# A minibinder against a fungal AA1-like domain

The target was an AA1-like domain-containing protein from the fungal family Chaetomiaceae, and the sequence used may represent just one of its domains. The site combined a glycine-rich pair of strands with neighbouring loops that offered both polar and nonpolar side chains.

Target sequence: MQFTLVALLGLASLATATAPLEPWQVSRLGTFSPSGRPNSTTISVLNTTISDPNDAVVPAAICVATFEAFEPYPYGDVVYKCSEVPGQLWSLRILEANNGNPSSPTTNFRLEFTQNKGAEGGVFVGAESFHVGDNMSGVCGGSGVCSWGLKAELVPVLVKQALVEVGV

Starting binder, 76 residues: MKLKLGVIYDGNGKPFLFVIPDEDSSSLRPAELIPNPKNKERAEELAKKVDEKYEENPENPDDAAIEISEEEVKKL

Predicted structure:
Amino acid sequence: MQFTLVALLGLASLATATAPLEPWQVSRLGTFSPSGRPNSTTISVLNTTISDPNDAVVPAAICVATFEAFEPYPYGDVVYKCSEVPGQLWSLRILEANNGNPSSPTTNFRLEFTQNKGAEGGVFVGAESFHVGDNMSGVCGGSGVCSWGLKAELVPVLVKQALVEVGV
Amino acid sequence: MKLKLGVIYDGNGKPFLFVIPDEDSSSLRPAELIPNPKNKERAEELAKKVDEKYEENPENPDDAAIEISEEEVKKL
């Protein structure tokens, strides 16, 4: 009986020490789609805010991507650096959607976030899907100029991360 | 219910349809995308009508969206 109790307490302590990380949180995402008509702007914008609840005292990072609103879109090829926050270097890539609908970097896409916590903290990567009509909604004018964002009732969107590089 | 149907073009000229409420309250209105229309021929026909309206009155680009019923949208 005493060995069983001690083993259970030991396992609980070990499990707590190695418990899975809380997912990252996207608290804000906005995108802008120009109409694509002649003489309209050719620039799209994606703006998002991400935080790591495992380091709750560190403020959220802000990531801004600006890119041409025509193919080739910056899928996977461009790393966008986010605002500097203590002890964490954040970046993102925009990836094609994988949900069977046409991809768009402003209405149907994935975001891949990278968090570098320095030599001893490791490098983590996580990705999540964003889709107008699912977790996003927004407004348009009749010309086709649109602004999209996260549905308020679904904020925060959780992003599950995994360690991909152990710190030195 | 009365809607307006608009079109967004990607940089390669491919149309992407959306609908907004047909109301006078604002130039920006809640939008719903139609990403995979079942009736692609009708969708292309409607996108062409939107373009014709835009070309007829480019100084008022928000007037390019065309009237469409909810029933007609469901057939897309």

Nothing was tested at the bench; all structures and effects on binding were model predictions. Each round introduced mutations into the parent, the best design up to that point.

## The first strand and the long loop

Round 1 made p.Ile8Gly/p.Tyr9Glu/p.Ala31Gln/p.Tyr54Thr in the binder. Ile8, in the first strand, had rested against the target's Ser35, Gly144 and Cys146, while Tyr9 covered Gly36 and shared a backbone hydrogen bond with Ser35. Loop residue Ala31 had bonded through its backbone to the target's Gly138 and nestled against Val139, Cys140 and Trp148; helical Tyr54 lay on Arg37. The set was predicted to be severely damaging. No reliable complex emerged, perhaps because so much nonpolar surface was removed at once.

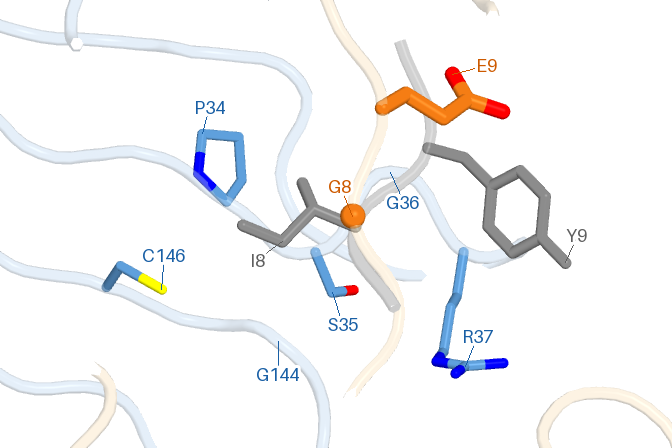
The binder's p.Tyr9Glu and p.Ile8Gly near target Ser35, Gly36 and Cys146, with old side chains gray, new ones orange and target residues blue. Here and below, any dashes link polar atoms that lie close in one sampled model; only those that persist from model to model count as bonds in the text.

Round 2 revisited both tyrosines in p.Tyr9Leu/p.Pro30Val/p.Tyr54Phe/p.Ala64Met. Loop residue Pro30 had only grazed the target's Gly138 and Val139, as Ala64 had Arg37 and Gly142. This variant was predicted to bind far more weakly. Its placement was uncertain, so nonpolar replacements were evidently no safeguard, though no single mutation could be blamed.

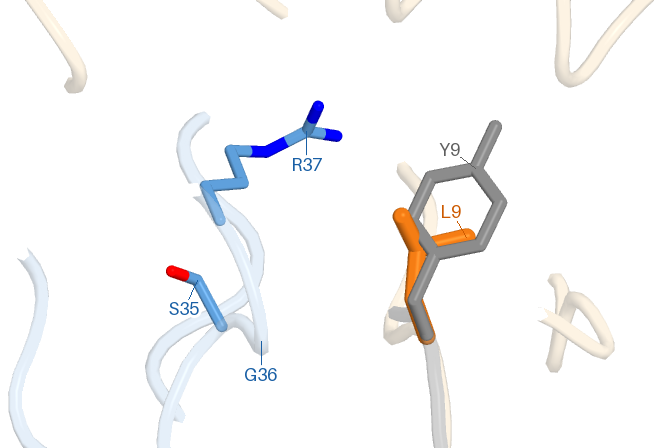
The binder's p.Tyr9Leu beside target Ser35, Gly36 and Arg37.

In round 3, p.Tyr9His/p.Leu33Asp/p.Ala65His altered the tyrosine over the target's Gly36 and two loop residues. Leu33 had sat against the target's Thr107, Val132 and Trp148, and Ala65 against Gly142. The combination was predicted to be very harmful, and the model could not settle on a pose. Burying aspartate against a nonpolar patch was one plausible cost, and crowding Gly142 with histidine another.

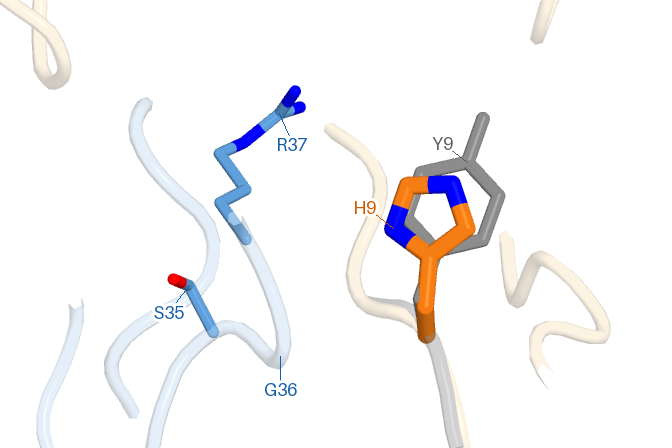
The binder's p.Tyr9His beside target Ser35, Gly36 and Arg37.

Round 4 combined p.Arg29Gln/p.Ala31Ser. These loop residues had formed backbone hydrogen bonds with the target's Cys140 and Gly138, respectively, and Ala31 had also touched Val139, Cys140 and Trp148. Binding was predicted to be much weaker, with no dependable arrangement of the chains. Serine is nearly as small as alanine, but its hydroxyl may have suited those nonpolar neighbours poorly.

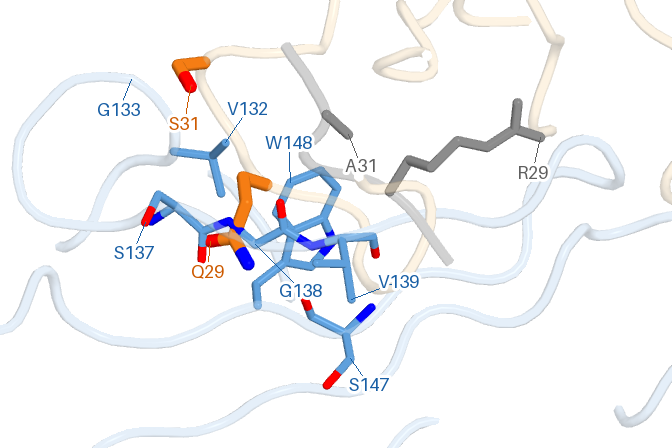
The binder's p.Ala31Ser and p.Arg29Gln, with target Gly138, Val139 and Trp148 among the residues drawn.

Round 5 introduced p.Ile8Met/p.Arg29Gln/p.Asn36Lys. Ile8 had contacted the target's Ser35, Gly144 and Cys146, and Arg29 the backbone of Cys140; loop residue Asn36 had hydrogen-bonded to Asn101 and leaned on Pro102. The trio was predicted to be advantageous and became the parent.

Met8 now reached the target's Ser33 and Cys146, Gln29 kept the backbone bond, and Lys36 bonded to the backbone of Gly100. The binder's Phe18 gained contact with Cys146 and its Ser25 a backbone bond to Gly142, while Tyr9 lost its packing on Gly36 and Leu33 its packing on Trp148. Longer, flexible side chains may have eased the fit. Since Gln29 was accommodated here, Ser31 became the likelier culprit in round 4.

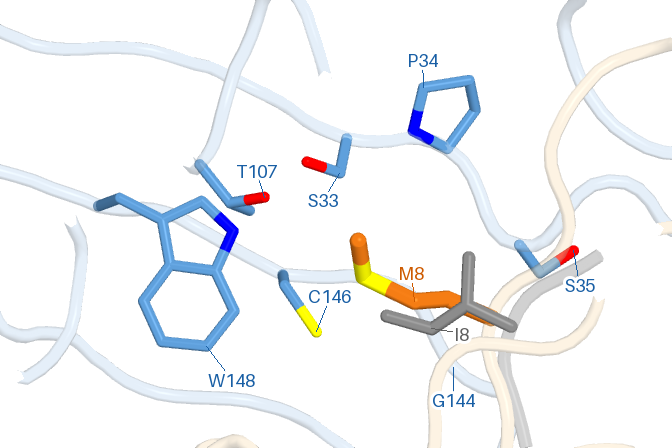
The binder's p.Ile8Met among target residues including Ser33, Ser35, Cys146 and Trp148.

## The strand pair and its neighbouring loops

Round 6 paired p.Lys14Met/p.Ala31Gln. Lys14, in the second strand, had only brushed the target's Pro102, whereas Ala31 had fitted against Gly138, Val139, Cys140 and Trp148. The pair was predicted to be highly damaging, leaving no credible docking. As with serine, a larger and more polar residue at 31 may have disturbed the close approach of the backbones, although Met14 could have contributed.

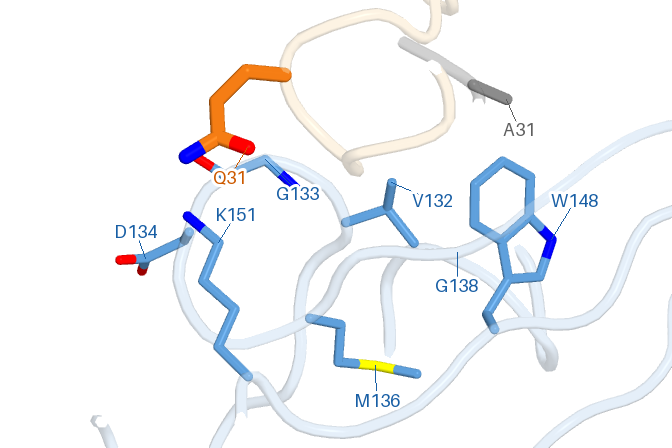
The binder's p.Ala31Gln, with target Val132, Gly138 and Trp148 among the residues drawn.

In round 7 came p.Gly11Tyr/p.Pro61Ser. The backbone of Gly11, in the first strand, had hydrogen-bonded to the target's Tyr73, and loop residue Pro61 had lain against Ser143. Together they were predicted to be strongly harmful, and the pose became unreliable. Glycine permits unusual backbone angles and proline restricts them, so either replacement could have reshaped the binder locally.

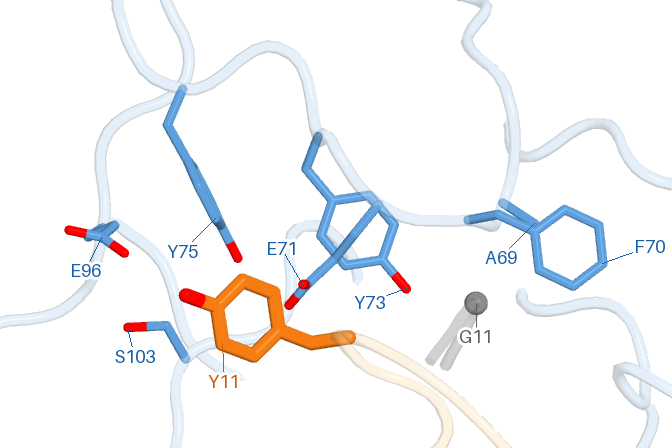
The binder's p.Gly11Tyr near target Phe70, Glu71 and Tyr73.

Round 8 tested p.Val7Tyr/p.Leu28Phe. Val7, in the first strand, had made marginal contact with the target's Arg37, Ser143 and Gly144, while loop residue Leu28 had covered Val139 and Cys140. The variant was predicted to bind more tightly and was carried forward.

Tyr7 lay against the target's Arg37, and Phe28 spread across Val139, Cys140, Gly141 and Val145. The binder's Tyr9 and Leu33 recovered their lost packing, and its Asp10 no longer sat close to the like-charged target Glu71. A flat ring probably suited the surface left open by Gly141, but the two mutations were not separated.

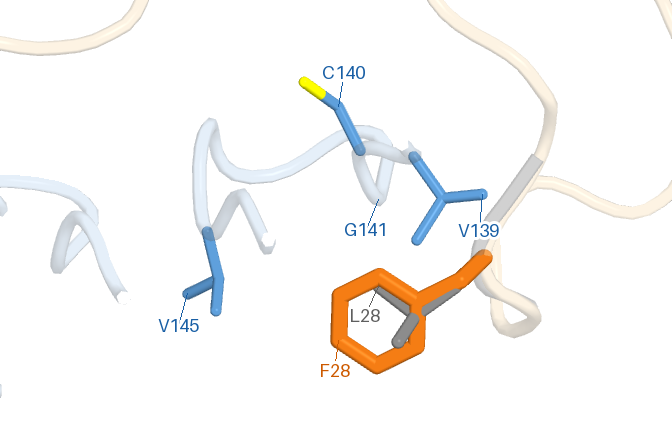
The binder's p.Leu28Phe with target Val139, Cys140, Gly141 and Val145.

Round 9 made p.Phe16Ile/p.Phe28Ile. Phe16, in the second strand, had rested on the target's Pro102 and Ser104, and Phe28 on the patch around Val139 and Gly141. The exchange was predicted to weaken binding greatly. Ile16 made no lasting contact, and Ile28 reached only Val139. The binder's Asp62 gained contact with Gly141, but its Ala65 lost a backbone bond to Gly142. Isoleucine, branched close to the backbone, apparently lacked the reach of the rings.

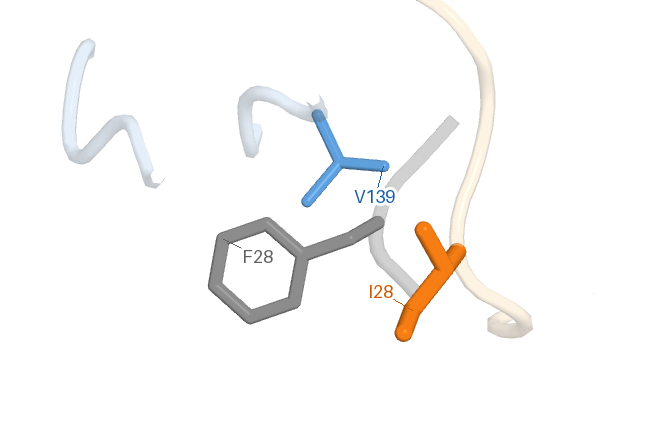
The binder's p.Phe28Ile beside target Val139.

Round 10 tried p.Tyr7Phe/p.Ala31Val, changing the ring on the target's Arg37 and the methyl group beside Val139, Cys140 and Trp148. The predicted effect was severely damaging, with no trustworthy complex. Valine joined serine and glutamine among the unsuccessful replacements at 31, suggesting a limit on size regardless of polarity, though the loss of Tyr7's hydroxyl could not be excluded.

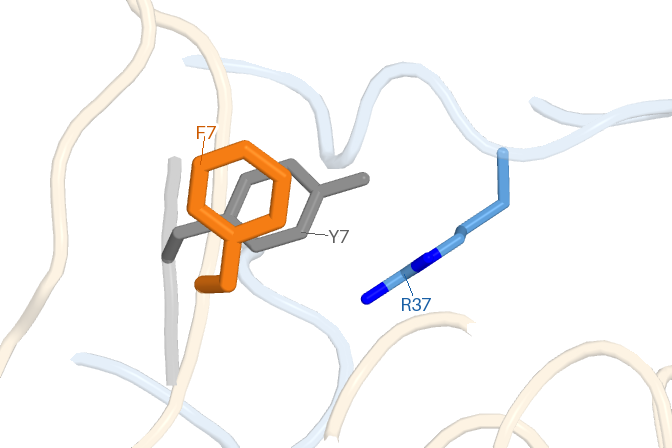
The binder's p.Tyr7Phe beside target Arg37.

## The polar rim and the backbone edge

Round 11 brought p.Lys36Leu/p.Asp51Trp. Lys36 had bonded to the backbone of the target's Gly100 and lain along Asn101 and Pro102; Asp51, in the helix, had formed a salt bridge with Arg37. The variant was predicted to bind far more weakly and could not be placed with confidence. Neither new side chain could reproduce the polar interaction it displaced, a likely reason for the loss.

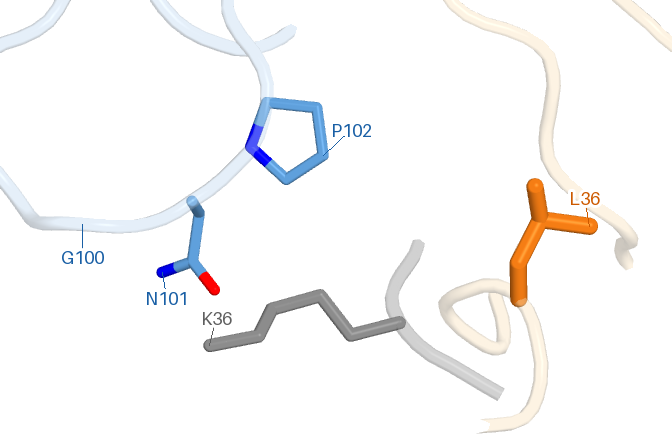
The binder's p.Lys36Leu near target Gly100, Asn101 and Pro102.

Round 12 made the single mutation p.Asp10Glu in the first strand, where Asp10 had hydrogen-bonded through its backbone to the target's Tyr73. It was predicted to be helpful and gave the next parent. Glu10 formed hydrogen bonds with the target's Ser104 and Thr106, although the binder's Tyr7 came off Arg37 and its Lys36 off Asn101. With the charge unchanged, the extra methylene probably brought the carboxylate within reach of those residues.

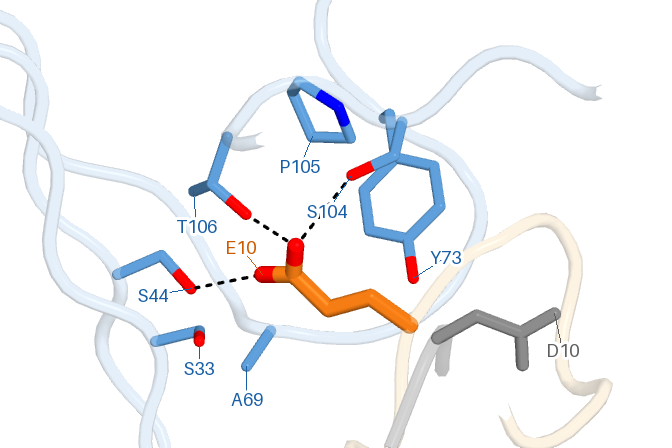
The binder's p.Asp10Glu among target residues including Tyr73, Ser104 and Thr106.

Round 13 examined p.Ala64Ser, at a loop position that had skimmed the target's Arg37 and Gly142. It was predicted to be tolerated, with essentially no change, and the parent was retained. Ser64 was just as peripheral, and its hydroxyl apparently found no useful partner.

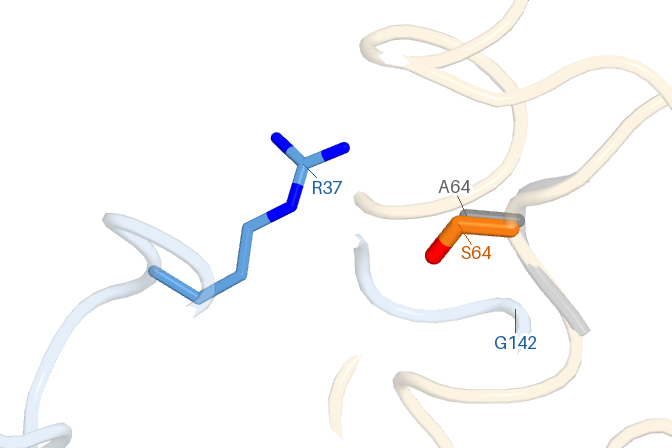
The binder's p.Ala64Ser near target Arg37 and Gly142.

In round 14, p.Gln29Asn shortened the residue whose backbone had bonded to the target's Cys140. This mutation alone was predicted to be very harmful, and no convincing pose remained. The contacts did not explain why. Arginine and glutamine had both supported the bond, so asparagine's different backbone preferences may have distorted the loop.

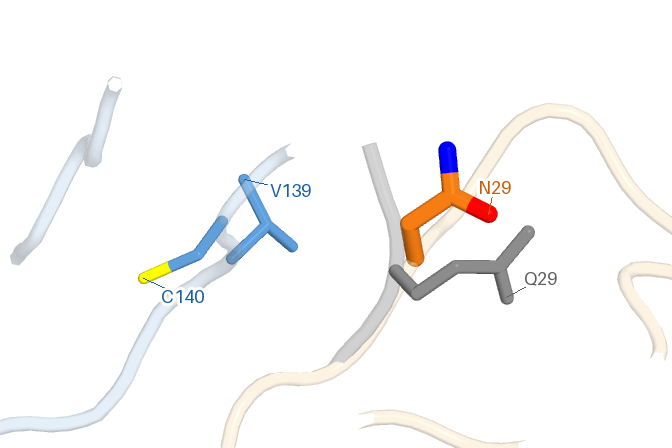
The binder's p.Gln29Asn beside target Val139 and Cys140.

Round 15 combined p.Asn12Pro/p.Ser27Gly/p.Ala47Val/p.Ala64Ser. In the binder's loops, Asn12 had scarcely met the target's Glu71, Ser27 had grazed Cys140 and Gly141, and Ala64 had skimmed Arg37 and Gly142; helical Ala47 had no consistent target contact. The set was predicted to be advantageous and was kept. Pro12 and Val47 made no persistent contact, and Gly27 and Ser64 stayed marginal, but Glu10 now also packed against the target's Tyr73. The contacts offered little explanation, and the gain may have come from the binder's own conformation.

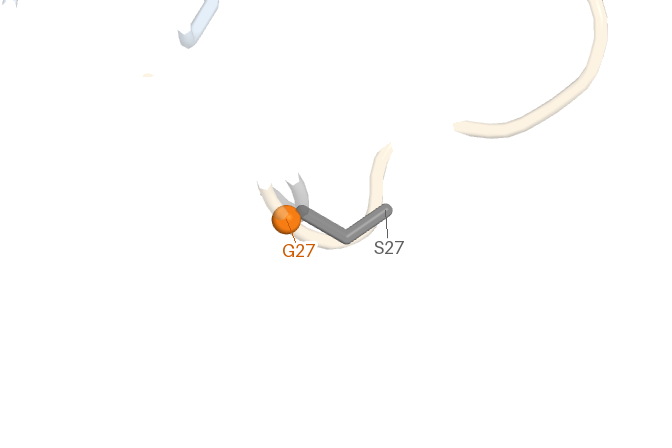
The binder's p.Ser27Gly, with no target residue near enough to be drawn.

## What the target asked of a binder

The round 15 design was the best overall, with a confidently modelled interface, and was predicted to bind far more tightly than the starting design.

Final binder: MKLKLGYMYEGPGKPFLFVIPDEDSSGFQPAELIPKPKNKERAEELVKKVDEKYEENPENPDDSAIEISEEEVKKL

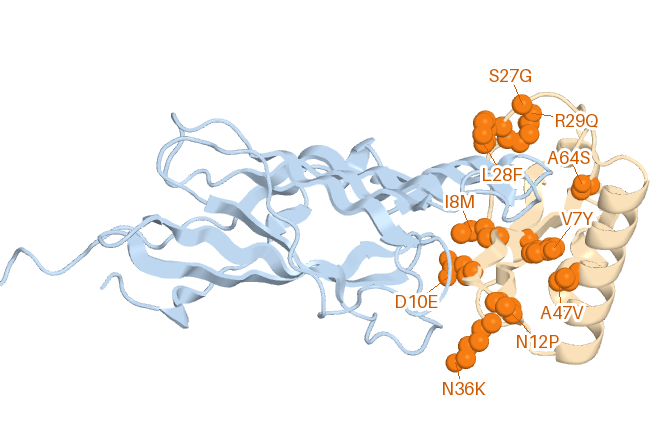
The final complex, with the target pale blue, the binder pale orange and side chains that differ from the start as orange spheres.

The predictions favored a binder loop paired with the target's strand edge, through backbone bonds from Gln29 to Cys140 and Ala31 to Gly138. Nonpolar binder residues surrounded this pairing: flexible Met8 and aliphatic Leu33 against the target's Thr107 and Trp148, and the rings of Phe18 and Phe28 over the glycine-rich strands. Further out, the binder's Tyr9 covered Gly36, Phe16 lay on Pro102, and Tyr54 on Arg37 and Pro38.

At the rim, they favored polar binder side chains with enough reach: Glu10 toward the target's Tyr73 and Ser104, Lys36 toward the Gly100 backbone, and Lys14 and Asp51 in salt bridges with Glu71 and Arg37. The binder's Pro61, Asp62 and Ala65 met the target's turn at Gly142 and Ser143.

The predictions argued most directly against asparagine at binder position 29. On evidence from combined mutations only, they also disfavored anything larger than alanine at 31, replacing Tyr9, trading the rings at 16 and 28 for isoleucine, putting a charge at 33, or making positions 36 and 51 nonpolar.